Engineer: The target is large ribosomal subunit protein eL33 from Desulfurococcales: MSGEDKRVYTGIILGYRLGSNTQYEKQVLIRVDGVNDRASASRLIGWKVLYRDGKGNEYRGKIVHVHGSKGVVIAVFKPNLPGQARGGNVYIYPKGIELVFEEEKQ

The starting nanobody, numbered sequentially like the target, is: QVQLVESGGGVVQPGRSLRLSCAASGFTISSYTMGWYRQAPGKQRELVASIIAIGRLKNYADSVKGRFTISRDNSKNTMYLQMNSLKPEDTAVYYCARSDSDLLFSPSEYQYWGQGTQVTVSS

Predicted complex (target, then binder):
């Protein structure tokens, strides 16, 4: 397998996808660091997303689409992200891998 | 002068447990992405578990999830792999490895490897 199939990407939550159609209200735009074209972004469809807020709450999502041609992806989260998640850092990792945060030391 | 030394391998019956250790010298393990890989005869080396430096994230291969636990003791500069409920298909040489990358855990991105320790699971 290539090195790209076995890495974690970082990214930034841009916000919820805007539109007049309510079916967009759970879709989150994410800019993926180091991904700058549609082809590279398309390989991330199905990949998992992990966000942890400042209080330590964890939110997990999945990339469902590509947005545009500059490496922005669309993810859906369960549970939904809080409103203050905009600008927050996420970790993006392959489907078939389960990431968990290391336990805090005693 | 980076060195990685695995220990704890052996021959065990199915269903039993082993704990592997990886003693590191020449660097601080908490600062780097570290991983356990294994290679069975005739197969490619595969990821078992890793601790990724960015975010301090653990990951596990699906085949070992729930049975194996990666951990580290930073005061001893040592990484561990606790292997429970061992199966014959876990038979392999197990390697610990360090990556210079914070983000990558594929074999091609690991530059430092130990010599390996044999784990054999057979009745």
């Amino acid at each position: 397998m290539s090195g790209e199939d076995k890495r974690v990407y970082t990214g930034i939550i841009l916000g919820y996808r805007l539109g007049s159609n309510t079916q967009y209200e759970k879709q989150v735009l994410i800019r993926v660091d180091g991904v700058n074209d549609r082809a590279s972004a398309s390989r991330l469809i199905g990949w998992k997303v992990l966000y942890r807020d400042g209080k330590g709450n964890e939110y997990r999502g999945k990339i469902v689409h590509v947005h545009g041609s500059k490496g922005v992806v669309i993810a859906v989260f369960k549970p939904n992200l809080p409103g203050q998640a905009r600008g927050g850092n996420v970790y993006i990792y392959p489907k078939g891998i389960e990431l968990v945060f290391e336990e805090e030391k005693q | 002068q980076v060195q990685l030394v695995e220990s704890g391998g052996g021959v065990v019956q199915p269903g039993r447990s082993l704990r592997l250790s990886c003693a590191a010298s020449g660097f601080t393990i908490s600062s780097y992405t570290m991983g356990w890989y294994r290679q069975a005869p005739g197969k490619q080396r595969e990821l078992v578990a890793s601790i990724i430096a960015i975010g301090r994230l653990k990951n596990y291969a699906d085949s070992v999830k729930g049975r194996f636990t990666i951990s580290r003791d930073n005061s001893k500069n040592t990484m561990y792999l606790q292997m429970n409920s061992l199966k014959p298909e876990d038979t392999a040489v197990y390697y610990c490895a360090r990556s210079d990358s914070d983000l990558l855990f594929s074999p091609s991105e690991y530059q430092y490897w130990g010599q390996g320790t044999q784990v054999t699971v057979s009745s």

Analyst: Every structure and binding effect we discuss is a computational prediction, not a measurement.

Engineer: The first mutant changes G to K at position 55 in CDR2 and L to V at position 103 in CDR3. What happens?

Analyst: Predicted binding is essentially unchanged, so the starting design remains the current lead. K55 rests against target Y91, which glycine only grazes, while the shorter V103 gives up leucine's contact with target R7. The gain and loss may offset each other.

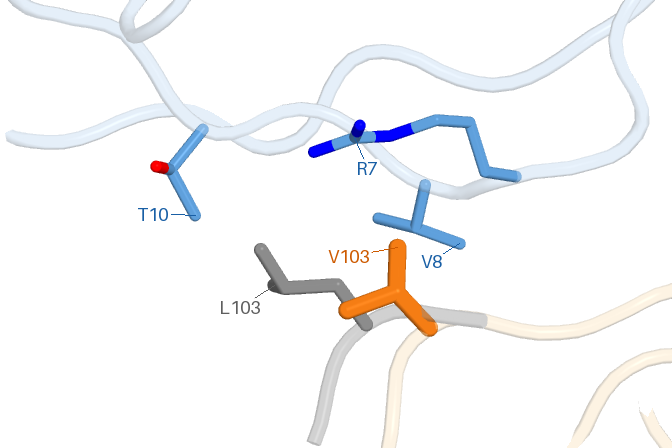
L to V at position 103 near target R7, V8 and T10, with the old side chain gray, the new one orange and target residues blue. Throughout, dashed lines are the polar contacts of just the one model drawn; only those that persist from model to model count as bonds in the text.

Engineer: What about G to N at position 55 with S to G at position 108?

Analyst: That comes out behind in the prediction. Binder G55 only brushes target Y91 and F101, and S108 in CDR3 has no lasting contact. The mutant cannot be placed reliably on the target, so the cause is unclear.

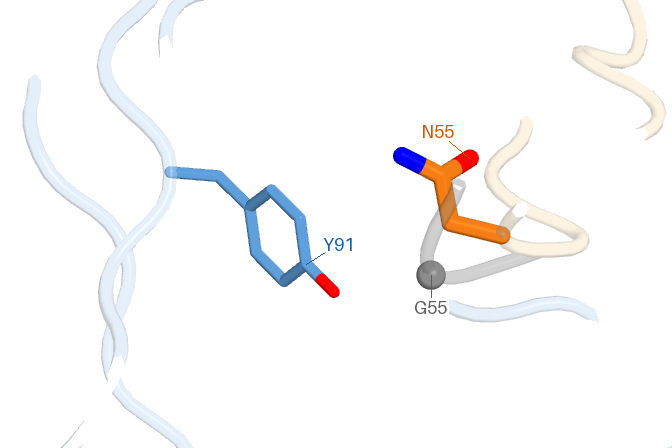
G to N at position 55, beside target Y91.

Engineer: And R to N at position 56 with K to L at position 58, both in CDR2?

Analyst: Predicted affinity is higher, and this becomes the current lead. Both positions keep their backbone hydrogen bonds, 56 to target E102 and 58 to target V100. L58 loses lysine's salt bridge to target E103 but still lies against V100 and E102, where a nonpolar side chain may suit the valine. Binder I52 also gains target V8, while L103 leaves target R7. Neither change can be credited alone.

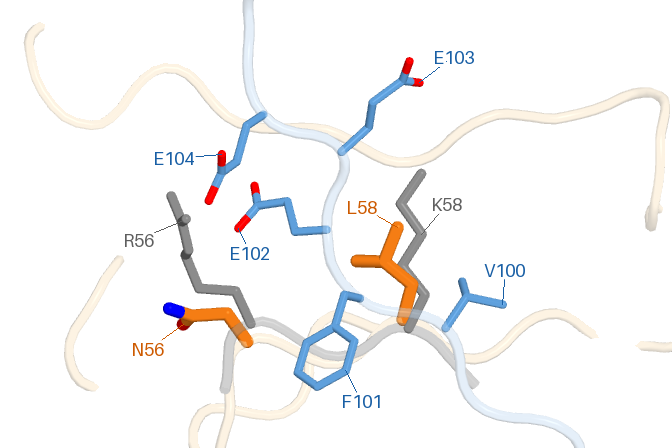
K to L at position 58 and R to N at position 56, along target V100 to E104.

Engineer: In CDR3, how do D to R at position 102 and L to D at position 104 fare?

Analyst: They are predicted to weaken binding and are dropped. Binder position 102 has no stable contact either way, and D104 touches target R7 as leucine does. Elsewhere, binder I52 loses target V8 and L99, and that nonpolar loss may outweigh new contacts around target G96 to E98.

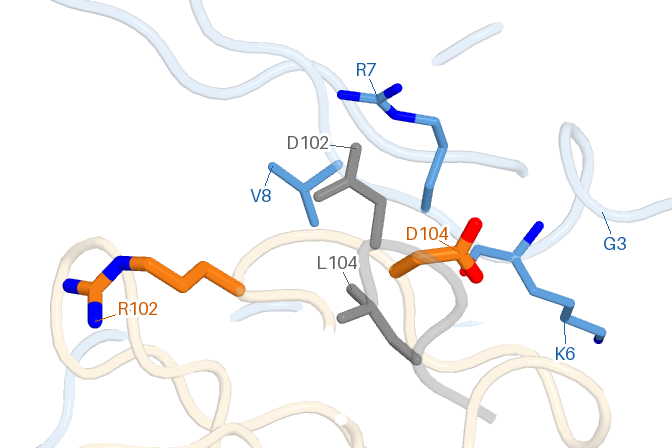
L to D at position 104 and D to R at position 102, near target K6, R7 and V8.

Engineer: Suppose we change L to K at position 58 and F to V at position 105.

Analyst: Predicted binding is sharply reduced, and no dependable complex emerges. In the current lead, F105 in CDR3 sits against target K6 and I97, and valine may be too small to span them. Restoring K58 also undoes part of the earlier pair, so either change could contribute.

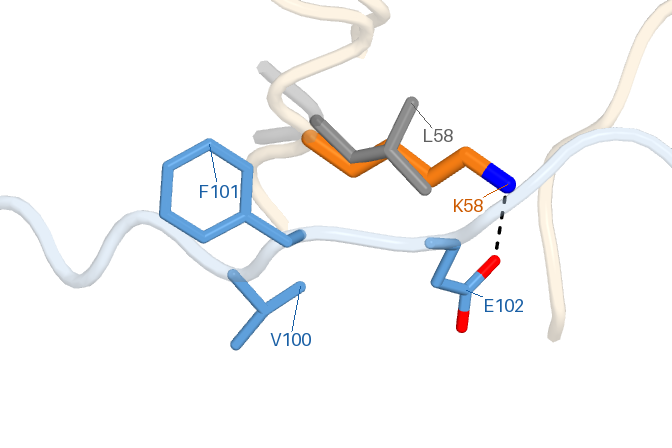
L to K at position 58, beside target V100, F101 and E102.

Engineer: What of G to F at position 55 with L to Y at position 57?

Analyst: This is computed to be strongly unfavorable, with no trustworthy binding geometry. Binder L57 nestles among target Y91, L99 and F101, a hydrophobic patch that G55 borders. Two added aromatic rings may crowd it.

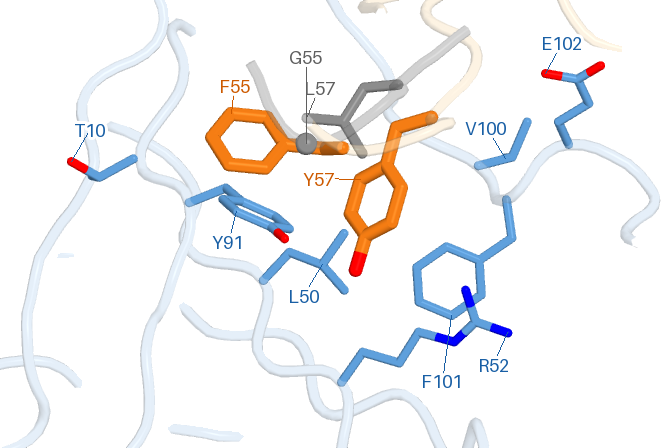
L to Y at position 57 and G to F at position 55, near target L50, Y91 and F101.

Engineer: Next is S to N at position 31, in CDR1, with L to Y at position 103.

Analyst: Predicted binding is improved, and both changes join the current lead. Where L103 only skims target K6, Y103 lies against target R7 and forms a backbone hydrogen bond with target V8. An aromatic ring suits arginine's flat, charged end and may steady the loop. Binder position 31 makes no lasting contact, so tyrosine is the likelier cause, though it is not isolated.

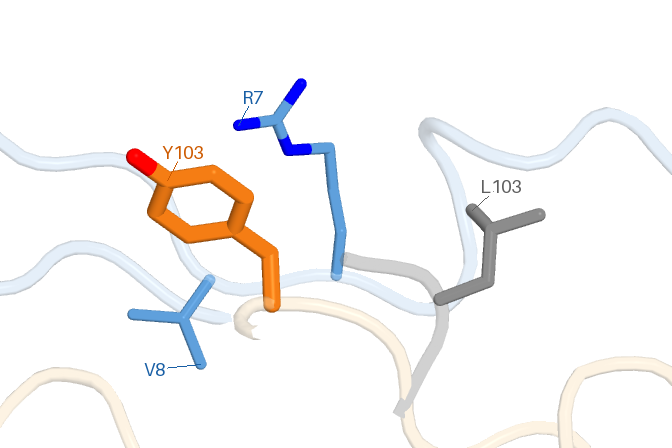
L to Y at position 103 near target R7 and V8, with the old binder laid onto the new pose.

Engineer: How about L to D at position 104 with E to A at position 109?

Analyst: The pair comes out ahead in the prediction and is carried forward. D104 only grazes target K6 and R7, whereas leucine presses on R7, and binder position 109 has no stable contact either way. Binder S106 now hydrogen-bonds to the backbone of target K6, and L57 reaches target V8. The loop may settle better against this basic stretch. Since D104 also appears in a mutant that falls behind, any benefit from it seems to depend on context.

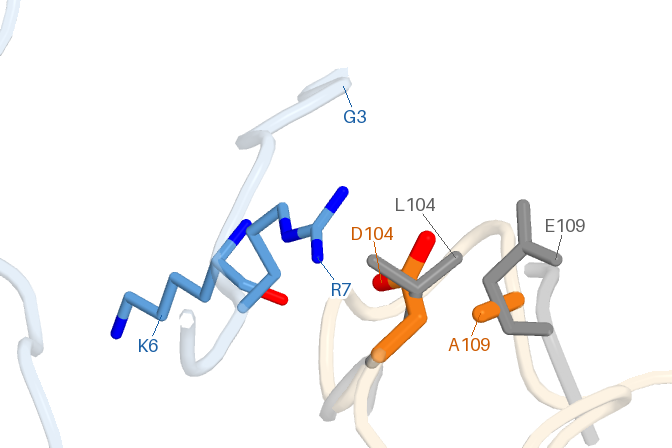
L to D at position 104 and E to A at position 109, with target G3, K6 and R7.

Engineer: What follows from L to M at position 58 and S to H at position 106?

Analyst: Predicted affinity is much lower. M58 keeps leucine's contacts. H106 retains the backbone-to-backbone bond with target K6 but trades serine's additional hydrogen bond for packing. Binder I52 and L57 both lose target V8, and I52 loses target L99, suggesting a disturbance that spreads across the interface.

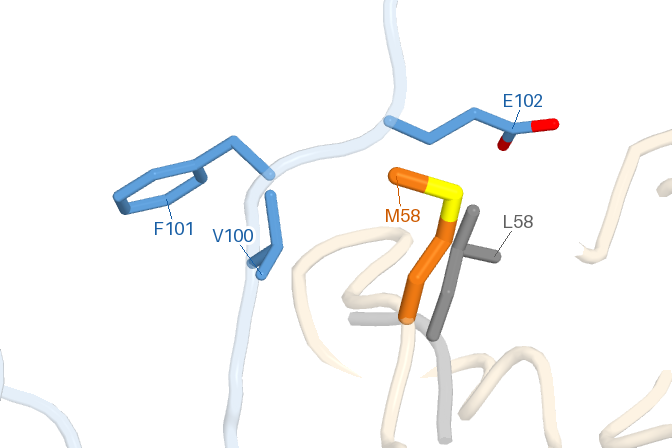
L to M at position 58, beside target V100, F101 and E102.

Engineer: And Y to L at position 103 with S to D at position 106?

Analyst: That is computed to be unfavorable. L103 touches target V8 but lacks tyrosine's backbone bond there and its contact with target R7. D106 loses serine's bonds to target K6. With both CDR3 attachments loosened, CDR2 may shift too, since binder I52 and I54 also shed contacts.

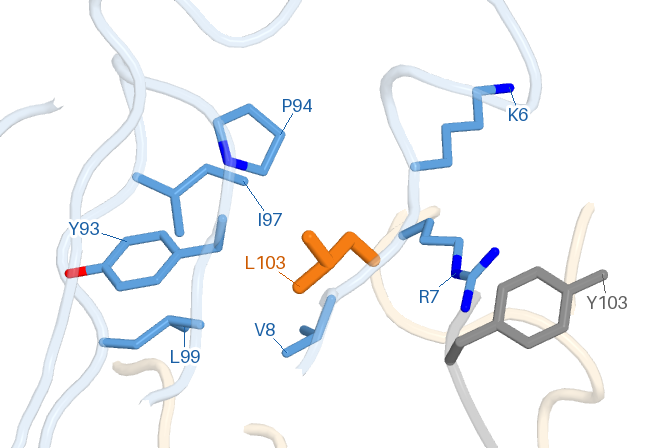
Y to L at position 103 near target K6, R7 and V8, with the old binder laid onto the new pose.

Engineer: Consider I to V at position 54 and D to Y at position 104.

Analyst: Predicted binding is reduced. V54 in CDR2 keeps target V8 and exchanges target T10 for Y91. Y104 spreads over target G3, E4 and R7, but binder S106 loses its bonds to target K6, and L57 loses target V8. More packing at position 104 may come at the expense of the neighboring loop's fit.

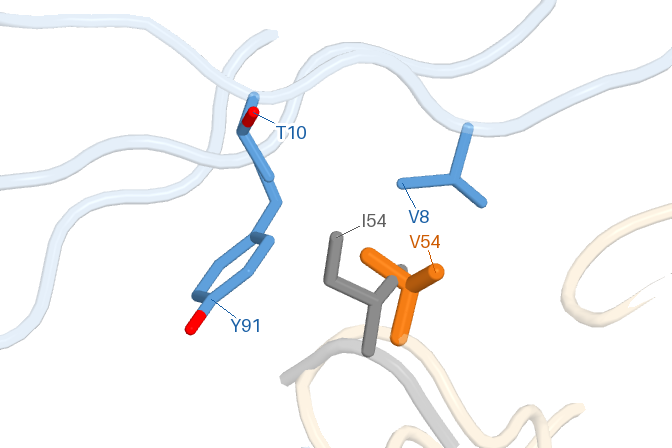
I to V at position 54, near target V8, T10 and Y91.

Engineer: What do I to F at position 52 and N to H at position 56 do?

Analyst: Predicted affinity is about the same, so the current lead stays. H56 preserves the backbone bond to target E102, which needs no particular side chain. F52 keeps target V8 but not L99. Binder I54 and L57 lose some packing, perhaps balanced by binder Y60 gaining target E98 and V100.

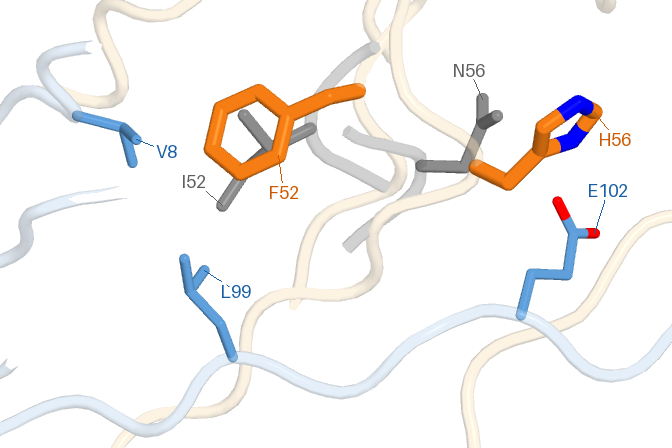
N to H at position 56 and I to F at position 52, with target V8, L99 and E102.

Engineer: Then N to G at position 56 with D to E at position 104?

Analyst: It comes out far behind in the prediction. G56 still bonds to target E102, and the longer E104 leans on target R7, so the local contacts hardly explain the drop. Binder I52 and I54 come off target V8, possibly because glycine loosens CDR2 or glutamate shifts CDR3.

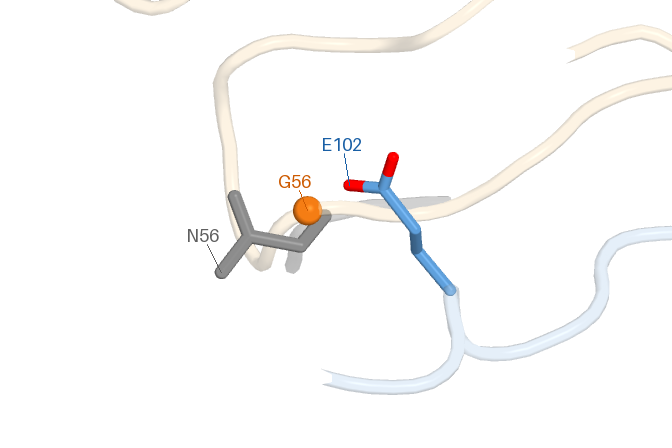
N to G at position 56, beside target E102.

Engineer: How does G to M at position 55 fare with F to P at position 105?

Analyst: The pair is predicted to weaken binding greatly, leaving the binder's placement uncertain. In the current lead, F105 contacts target K6, R7, V8, P94 and I97 and shares a backbone hydrogen bond with K6. Proline removes the aromatic ring and constrains the backbone, a plausible cause, though M55 may contribute.

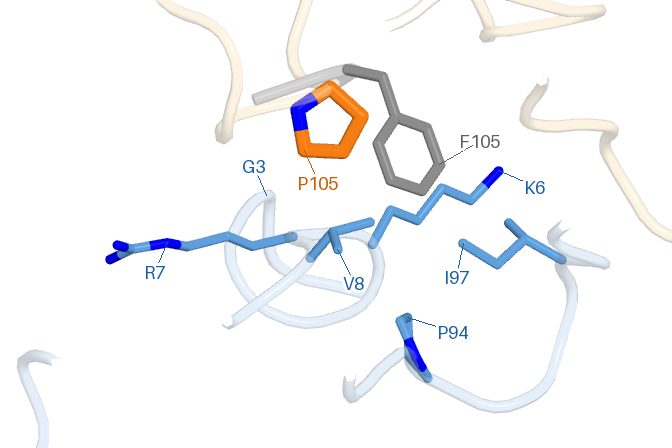
F to P at position 105, among target K6, R7, V8, P94 and I97.

Engineer: What about Y to F at position 103 and S to W at position 106?

Analyst: Predicted binding is greatly reduced. F103 reproduces tyrosine's contacts with target R7 and V8. W106 rests on target K6 without serine's hydrogen bonds, and binder I52 and I54 lose target V8. That points toward the bulky tryptophan, without proving the tyrosine hydroxyl dispensable.

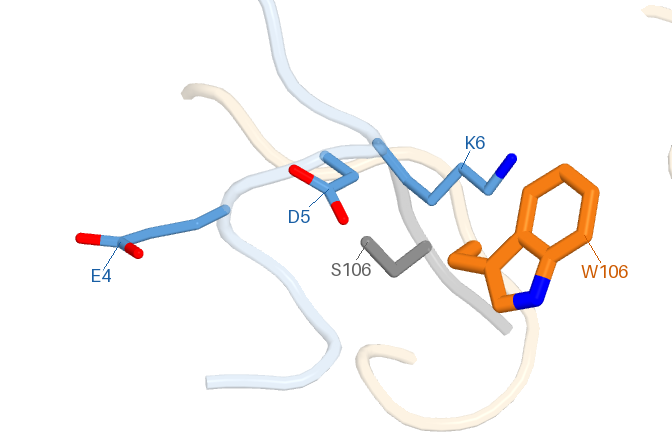
S to W at position 106, near target E4, D5 and K6.

Engineer: And I to K at position 52 with S to G at position 106?

Analyst: Predicted affinity is far lower, and there is no reliable arrangement to inspect. Lysine would put a charge where isoleucine meets the nonpolar target V8 and L99. Glycine would remove serine's hydroxyl and add flexibility beside target K6. Either could be costly.

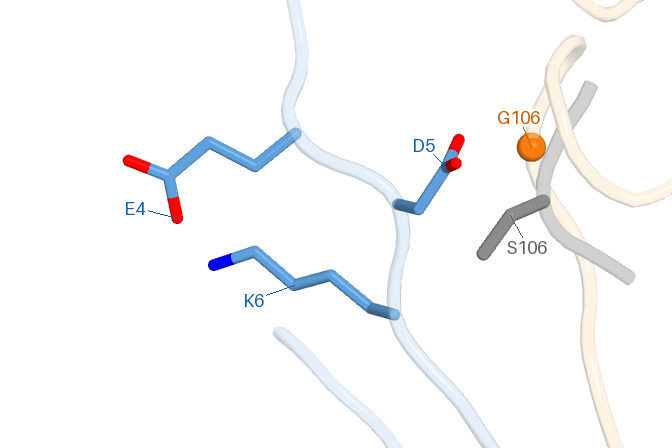
S to G at position 106, near target E4, D5 and K6.

Engineer: Within CDR2, what comes of I to Y at position 51 and G to P at position 55?

Analyst: They are computed to be highly unfavorable. Y51 gains packing and a hydrogen bond with target E102, and P55 meets target Y91, both scarcely touched before. However, binder I52 loses target L99, and I54 loses target V8 and T10. Glycine may allow a loop shape that proline cannot adopt.

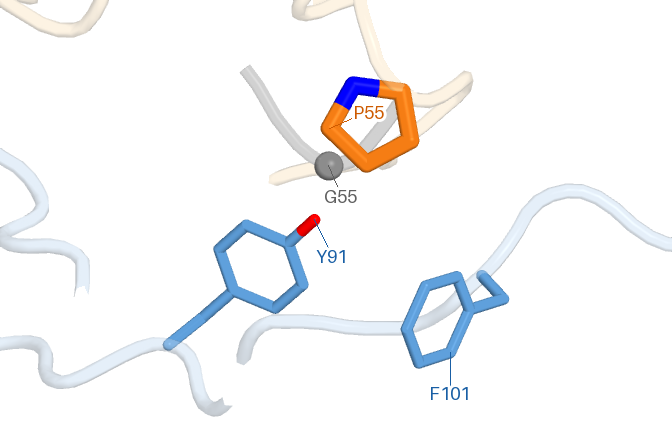
G to P at position 55, beside target Y91 and F101.

Engineer: Take N to Y at position 59 with Y to E at position 103.

Analyst: This one falls behind in the prediction. Y59 in CDR2 keeps target L99 and adds target K6 and I97. E103 holds the backbone bond to target V8 but no longer lies against target R7, despite the opposite charge, and binder S106 loses its bonds to K6. A ring may serve better than a charge at position 103.

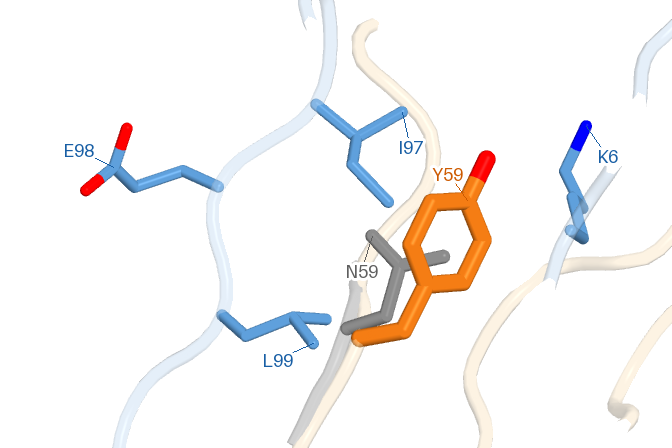
N to Y at position 59, near target K6, I97 and L99.

Engineer: What about I to N at position 52 with G to Y at position 55?

Analyst: Predicted binding is much reduced. Y55 reaches target Y91, but the polar N52 gives up target V8 and L99, and binder I54 and L57 lose V8 as well. Contact with Y91 apparently cannot replace that hydrophobic cluster.

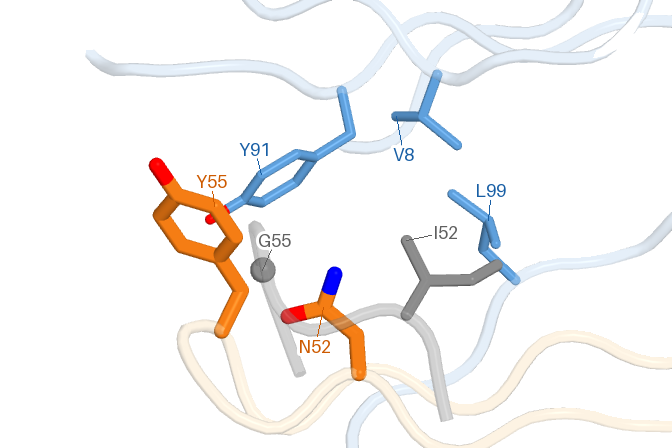
G to Y at position 55 and I to N at position 52, with target V8, Y91 and L99.

Engineer: Which design is best overall?

Analyst: The current lead, with far higher predicted affinity than the start and a confidently modelled interface. It carries S to N at position 31, R to N at position 56, K to L at position 58, L to Y at position 103, L to D at position 104 and E to A at position 109.

Its sequence is: QVQLVESGGGVVQPGRSLRLSCAASGFTISNYTMGWYRQAPGKQRELVASIIAIGNLLNYADSVKGRFTISRDNSKNTMYLQMNSLKPEDTAVYYCARSDSDYDFSPSAYQYWGQGTQVTVSS

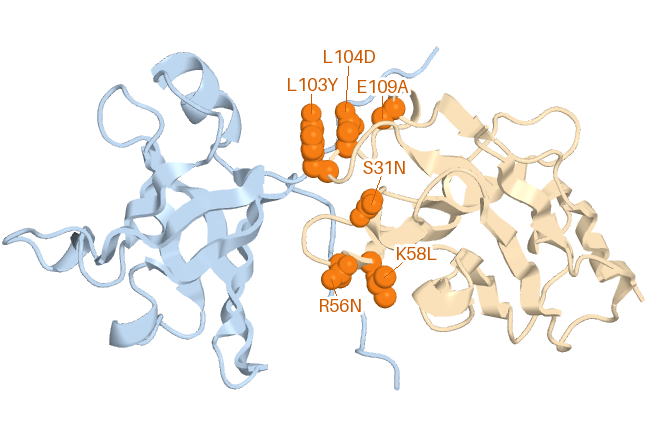
The whole final complex, with the target pale blue, the binder pale orange and side chains that differ from the start as orange spheres.

Engineer: So what does this target want from a binder?

Analyst: The predictions favor hydrophobic packing flanked by backbone hydrogen bonds. In CDR2, nonpolar I52, I54 and L57 together cover target V8, T10, Y91, L99 and F101. Binder N56 and L58 pair with the backbone of target E102 and V100, while framework R72 forms a salt bridge with E102. In CDR3, they favor aromatic residues at 103, against target R7, and at 105, between target K6 and I97, with a small, hydrogen-bonding serine at 106. A short aspartate at 104 fits this setting.

The predictions lean against polar or charged residues at binder position 52, losing the ring at 105, and replacing S106. No mutant replacing G55 comes out ahead, and extra contacts around target G96 to E98 do not reliably make up for lost packing on target V8. Because the changes come in pairs, these preferences for single positions remain inferences.